Mutating a nanobody against a Pseudomonas DUF2158 protein

The target was a DUF2158 domain-containing protein from Pseudomonas: MRNILKGDVVRLKSGGPLMTVGNLKEQRAILGFAASTFVLCQWFENEHIMEKWFDAAVLQPAGRDAKEKIRL

The starting binder was a nanobody: QVQLVESGGGLVQAGGSLRLSCAASGSVSSLDPVGWYRQAPGKQRELVAAIFAFGVTNYADSVKGRFTISRDNAKNTVYLQMNSLKPGDTAVYYCNLVRDTDPRLTYYWGQGTQVTVSS

Modelled complex:
Amino acid sequence: MRNILKGDVVRLKSGGPLMTVGNLKEQRAILGFAASTFVLCQWFENEHIMEKWFDAAVLQPAGRDAKEKIRL
Amino acid sequence: QVQLVESGGGLVQAGGSLRLSCAASGSVSSLDPVGWYRQAPGKQRELVAAIFAFGVTNYADSVKGRFTISRDNAKNTVYLQMNSLKPGDTAVYYCNLVRDTDPRLTYYWGQGTQVTVSS
């Protein structure tokens, strides 16, 4: 599993705009939920900066040779 | 700093319904897990339902199918819809928000709201 790092370029696994990773938050397992990684993604939509948290599990690397950034 | 205020408790007949609210204020985040706990006199506090980031939920077996937890991120409020209430559901209900700022876990608790179910 490849680690997402601040500054990486990602997109949703379903498609959509390229997004830059601006921050990450690790959430430990608690209340019967598994540990998770949250990723703050940034992108432009028409001249406006957009910013939103995503679960890392819904993101994929997005770059020229994205398979070099993925480890199993 | 997070402050939690529970509301919506009261006296209800068995078979009835109540909806509890947990309003959060201060530095809140939709990523923070929130749980509803209850404590009956002479018993230990027990987890009833929890909601995690992105709407994932968990329930105690004793309330599955009767209680529903939900979150309104715009209002920073978590709800517990309690249907088909039984006298055994009588307890003080507390909401709890967990903040993980590695290495620290911080637990925020509300004051509690009483639920009494009459037979």

The site combined a target loop, carrying R28 and the hydrophobic I30, L31 and F33, with strands that supplied K25, Q27, F38, W53, F54 and D55. The nanobody's CDR2 lay against target F33 and the strand aromatics, CDR3 met target R28 and I30, and CDR1 reached both loop and strands.

Numbering is sequential along each chain and follows no antibody scheme. All mutations were in the binder, and each mutant was built on the running best and compared with it. The structures and outcomes were all computed, and none was checked by experiment.

1. F52I/V56T left predicted binding essentially unchanged. Binder F52 had rested against target Q27, F33, S36 and F38, and binder V56 against target F33. The mutant could not be placed reliably, but the result suggested that the ring at position 52 was dispensable. The starting design remained the running best.

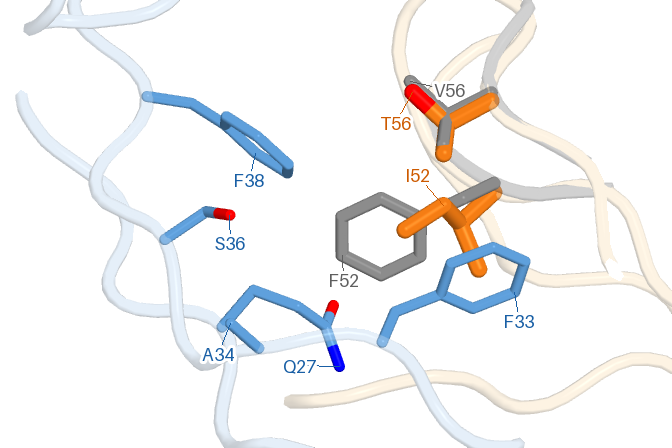
F52I/V56T is laid onto the earlier pose near target Q27, F33 and F38, with old side chains gray, new ones orange and target residues blue. Here and below, any dashes link polar atoms that lie close in one sampled model; the description keeps to bonds found in a majority of the models.

2. D100G/R104Q reduced predicted binding. In CDR3, D100 had formed a salt bridge with target R28 and backbone-mediated hydrogen bonds with target K25 and R28, while binder R104 only grazed R28. Losing the acid seemed the likelier cause, although the mutations came together and the new contacts were uncertain.

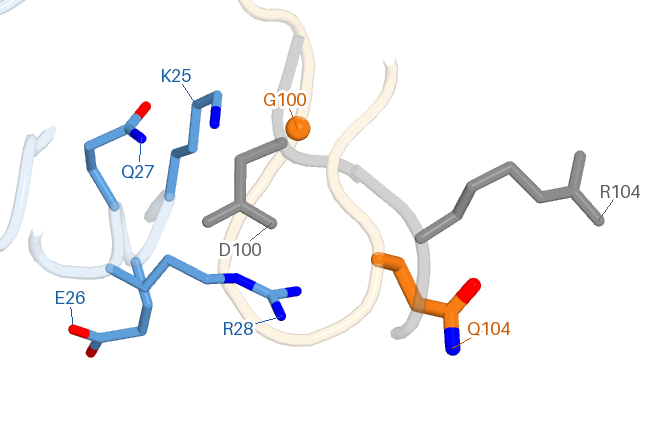
D100G/R104Q is overlaid on the earlier pose beside target K25 through R28.

3. With V56A/D100G, predicted binding was reduced. Alanine shortened a side chain that had touched target F33, and glycine removed the charge paired with target R28. No dependable pose emerged, but two setbacks sharing D100G pointed toward the aspartate.

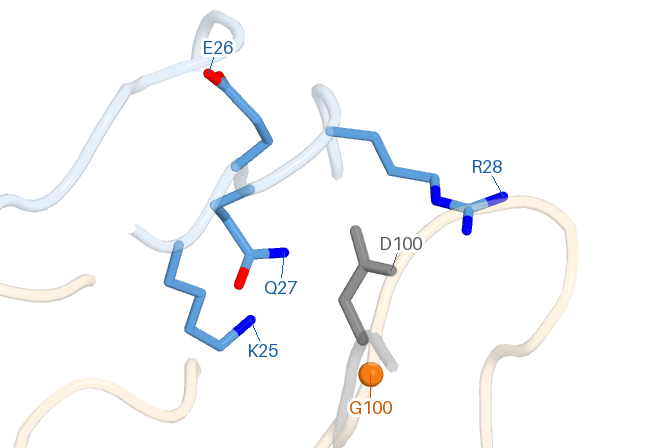
D100G is shown on the earlier pose with target K25 through R28.

4. D100Y alone reduced predicted binding, isolating the effect of this position. Tyrosine offers a large surface but no negative charge. Its placement was unresolved, yet the likely lesson was that target R28 favored an acidic partner over extra bulk.

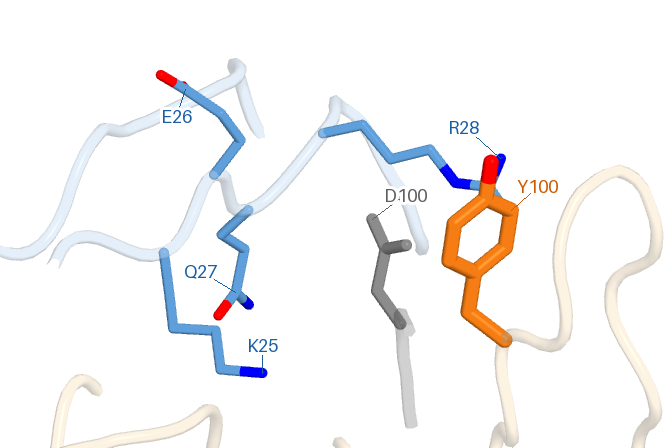
D100Y appears beside target K25, E26, Q27 and R28.

5. F52N improved predicted binding and became the running best. Of the four target residues the phenylalanine had touched, asparagine kept only F33. Elsewhere, binder L31 reached target K25 and binder P33 reached target L31, while binder F54 lost target W53. A compact polar side chain may have suited this spot near target Q27 and let CDR1 settle differently.

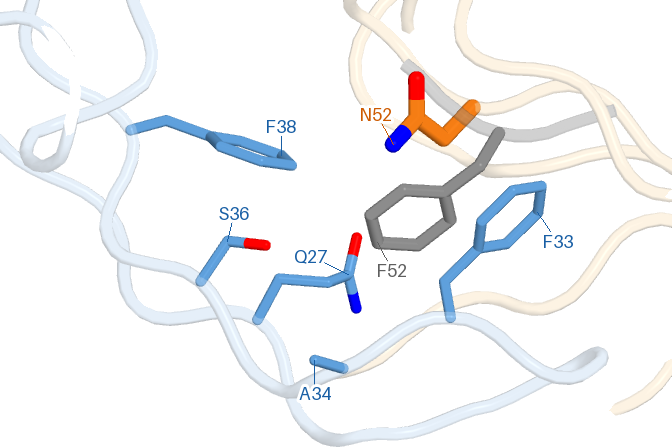
F52N is shown among target Q27, F33, S36 and F38.

6. Predicted binding fell with A50M. This CDR2 alanine had sat against target L31 and F33. Methionine matches such greasy neighbors chemically, so its length was the more plausible problem, though there was no trustworthy pose to confirm crowding.

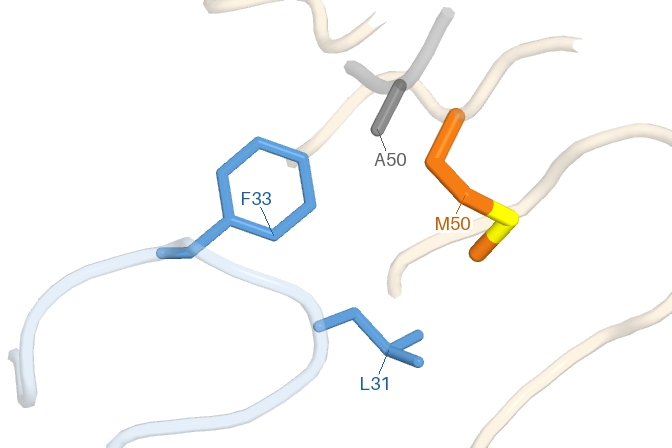
A50M is shown next to target L31 and F33.

7. L31S/N52L/R104S reduced predicted binding. In CDR1, L31 had contacted target K25, F38 and W53, a surface that serine would cover poorly. Binder N52 had touched target F33, and binder R104 had only brushed target R28. The new arrangement was unclear, and no single mutation could be blamed.

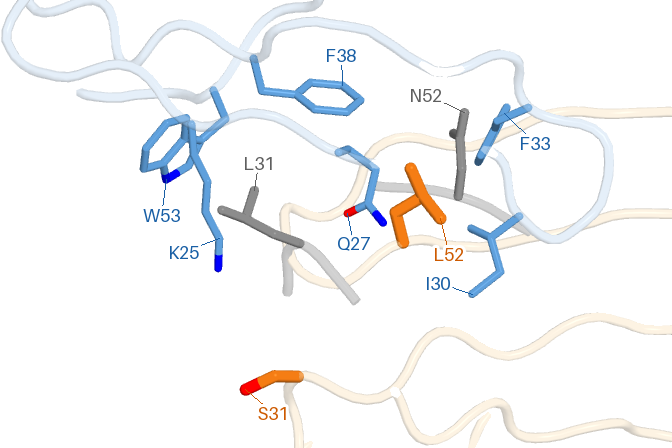
N52L and L31S appear with target K25, Q27, F33, F38 and W53.

8. After L105W, predicted binding was about the same. Tryptophan touched target R28 and I30, as the CDR3 leucine had. Binder F54 regained target W53, but binder P33 lost target L31 and binder D100 lost its hydrogen bonds to target K25 and R28. These changes may have offset each other, and leucine stayed.

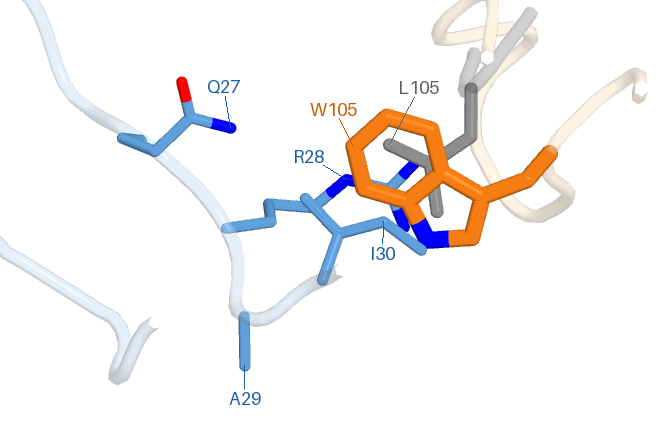
L105W is shown beside target R28, A29 and I30.

9. D102E made no appreciable difference to predicted binding. In the running best, this CDR3 aspartate lay at the fringe of target R28, and the longer glutamate also made only marginal contact. The swap preserved the charge and was not kept.

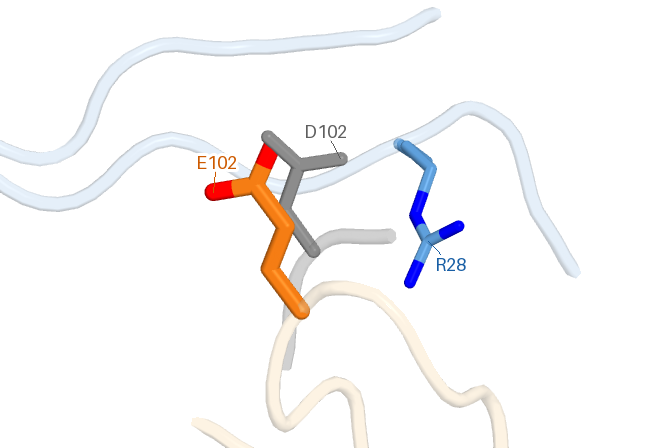
D102E is shown with target R28.

10. N52V reduced predicted binding. Asparagine had contacted target F33, whereas the valine mutant had no reliable placement. Because the two side chains are similar in size, smallness alone seemed insufficient here, and the amide's polarity or shape probably mattered.

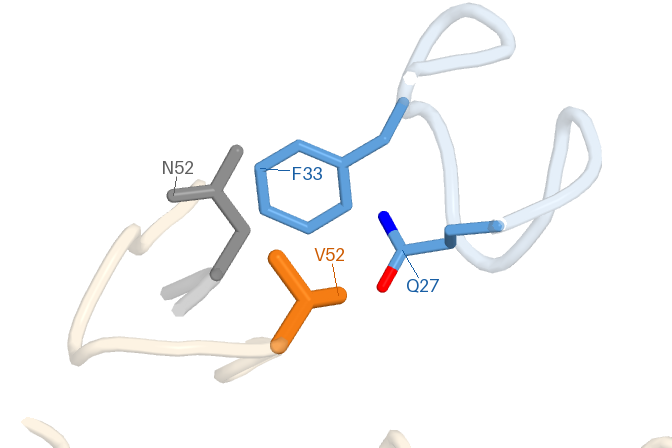
N52V appears near target Q27 and F33.

11. R104S left predicted binding effectively unchanged and was not carried forward. Arginine had scarcely met target R28, while serine made a backbone hydrogen bond with it. Neither that bond nor the removal of a positive charge brought a clear benefit.

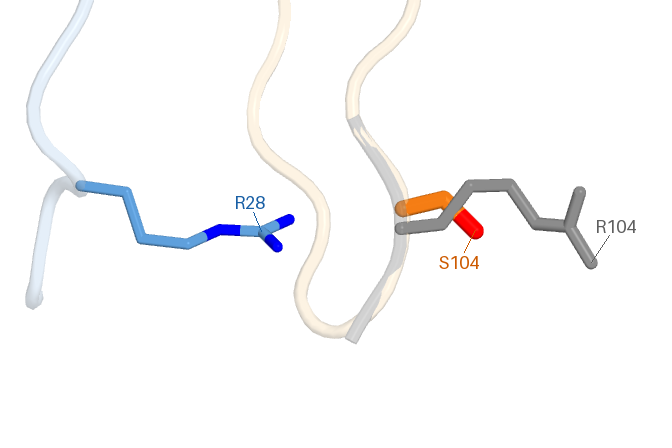
R104S is shown alongside target R28.

12. Predicted binding was reduced by N52L/R104S. The mutant's contacts could not be assigned, but R104S had been neutral alone, which implicated the leucine. As with valine, a hydrophobic replacement for binder N52 seemed unfavorable despite the neighboring ring of target F33.

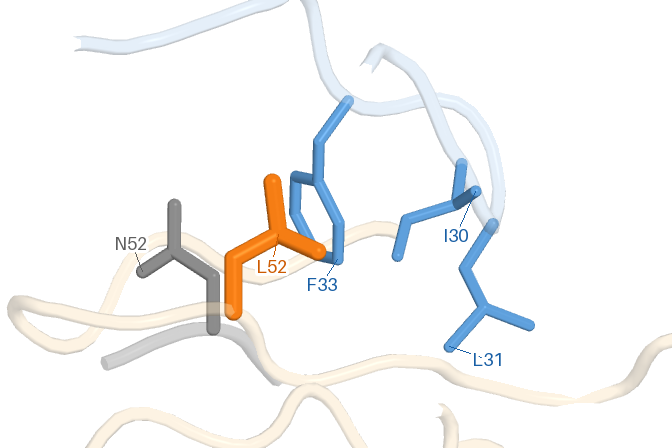
N52L is laid onto the earlier pose near target I30, L31 and F33.

13. A50R/F54G/D100G sharply reduced predicted binding. It put a long, charged side chain where alanine had met target L31 and F33, deleted a ring that had touched target F38, F54 and D55, and removed the acid paired with target R28. Any of these could have hurt, and no credible pose helped separate them.

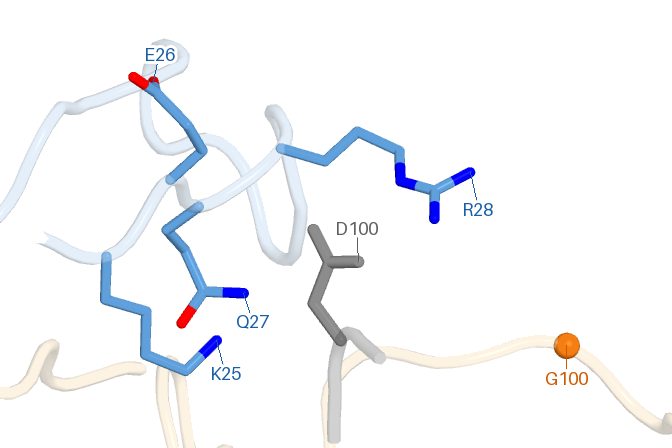
D100G is overlaid on the earlier pose next to target K25 through R28.

14. A53L/F54V greatly improved predicted binding, and both mutations joined F52N in the running best. At binder position 53, alanine had touched only target F38, while leucine also reached W53. At binder position 54, valine kept target F38 and F54 and traded target D55 for W53. Binder L31 lost target F38. Together, the two aliphatic CDR2 side chains appeared to fit the aromatic patch better, though neither was tested alone.

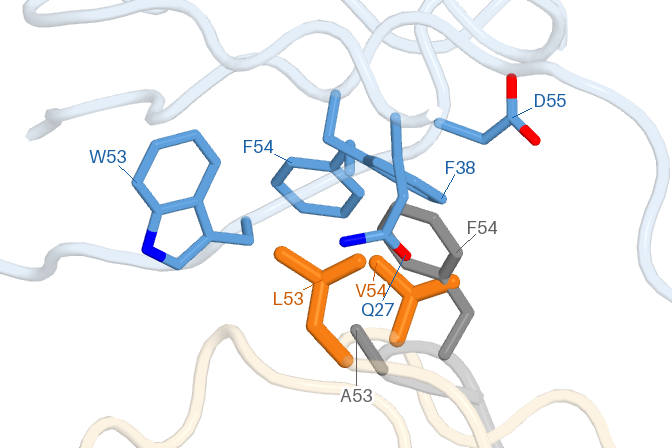
A53L/F54V is shown against target F38, W53, F54 and D55.

15. With P33V/N52P/Y107P, predicted binding dropped steeply. Binder P33 had nestled against target Q27, I30 and L31, binder N52 had met target F33, and binder Y107 had skimmed target I30. Removing one proline and adding two could have distorted the backbone, but the mutant's pose was too uncertain to tell.

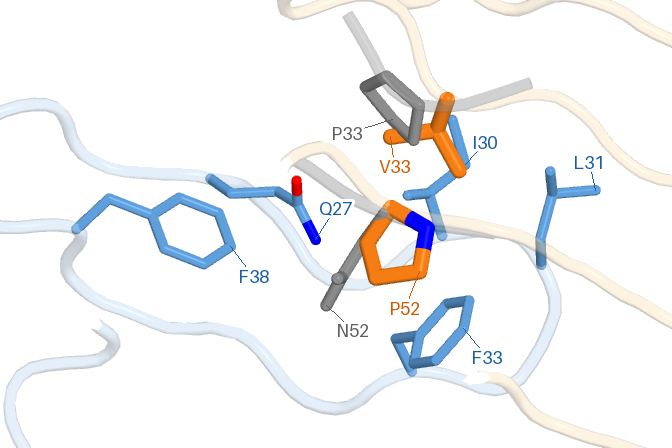
P33V and N52P appear among target Q27, I30, L31 and F33.

16. N52Q/T57I/L105V greatly reduced predicted binding. Glutamine kept target F33 and added F38, and binder position 57 stayed peripheral. Valine held target R28 but lost I30. Binder P103 and R104 lost backbone hydrogen bonds to target R28, and binder P33 lost target L31, although binder D102 gained a salt bridge to target R28. These mixed changes did not explain so large a drop.

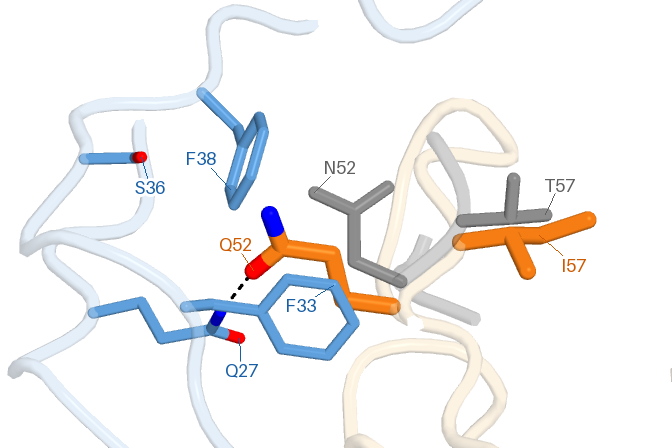
N52Q and T57I are shown with target Q27, F33, S36 and F38.

17. Predicted binding was much reduced with P33W/L53F/D100W. Binder W33 hydrogen-bonded to target Q27 but lost target L31, and binder F53 added target K25 and Q27. Binder W100 leaned on target R28 without the aspartate's salt bridge or hydrogen bonds. New polar contacts formed elsewhere, while binder V54 lost target F54. The larger rings apparently could not make up for what they displaced.

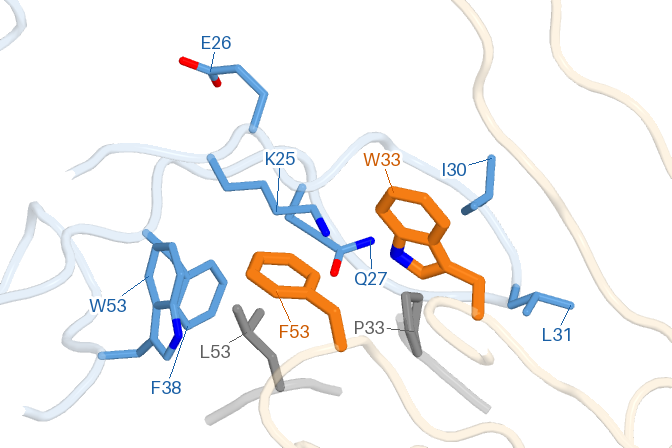
L53F and P33W appear with target K25, Q27, I30, F38 and W53.

18. V28I/D32N/I51T improved predicted binding, and all three mutations were carried forward. In CDR1, D32 had lacked a steady contact, whereas N32 hydrogen-bonded to target Q27. Binder position 28 still made no lasting contact, and position 51 still only grazed target F33. Binder N52 gained a hydrogen bond to target Q27, and binder S30 a backbone one to target K25. Binder P33 traded target Q27 for F33, and binder L31 released target K25 and W53. The new polar network was a plausible cause, but no mutation was isolated.

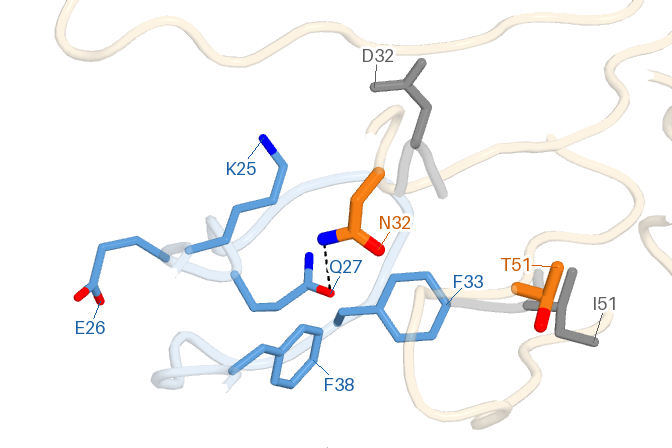
D32N and I51T are shown near target K25, Q27, F33 and F38.

19. T51W/N52W/Y107V strongly reduced predicted binding. Binder N52 had bonded to target Q27 while touching target F33 and F38, binder T51 had been marginal, and binder Y107 had lain against target I30. Adjacent tryptophans may have crowded CDR2, and valine may have fallen short of target I30, but the mutant could not be positioned with confidence.

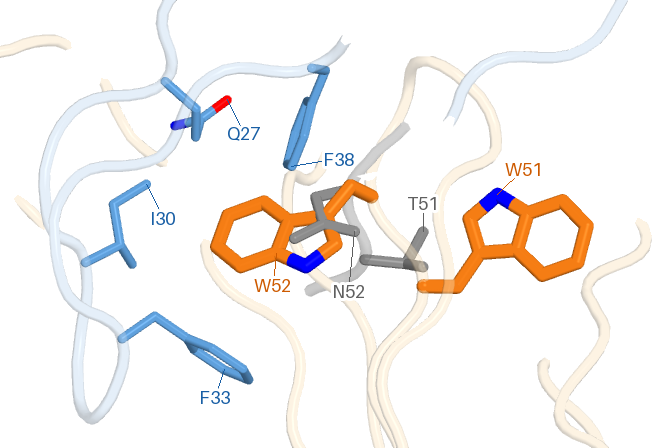
N52W and T51W appear beside target Q27, I30, F33 and F38.

The overall best was mutant 18, carrying V28I/D32N/I51T/F52N/A53L/F54V: QVQLVESGGGLVQAGGSLRLSCAASGSISSLNPVGWYRQAPGKQRELVAATNLVGVTNYADSVKGRFTISRDNAKNTVYLQMNSLKPGDTAVYYCNLVRDTDPRLTYYWGQGTQVTVSS

Its predicted binding was greatly improved over the start, and its interface was modelled with moderate confidence.

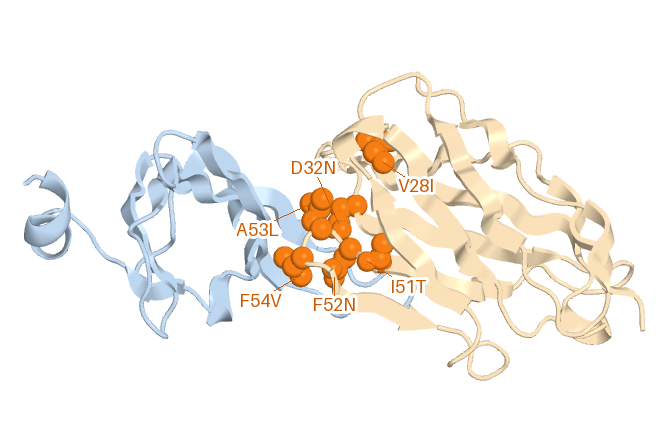
The whole final complex is shown with the target pale blue, the binder pale orange and the side chains that differ from the start as orange spheres.

The predictions favored a binder that covered target F38, W53 and F54 with medium-sized aliphatic side chains, here the pair L53 and V54. Beside target Q27, they favored short, neutral amides, with binder N32 and N52 both making hydrogen bonds in the final model. The evidence was firmest for N52, which outperformed phenylalanine and valine in single mutations.

Along the target loop, the predictions favored a small residue at binder position 50 against target L31 and F33, and aspartate at binder position 100 opposite target R28. Binder P33, V56 and N58 also lined target F33, while binder V98 and Y107 covered target I30. Binder positions 102, 104 and 105 each tolerated the single mutation tried, without gain.

The changes to avoid, by these predictions, were removing the acid at binder position 100, enlarging position 50 and replacing N52 with a hydrophobic residue. Combinations that brought several prolines or large aromatics into the binding loops also fared poorly, even in a case where they made new contacts.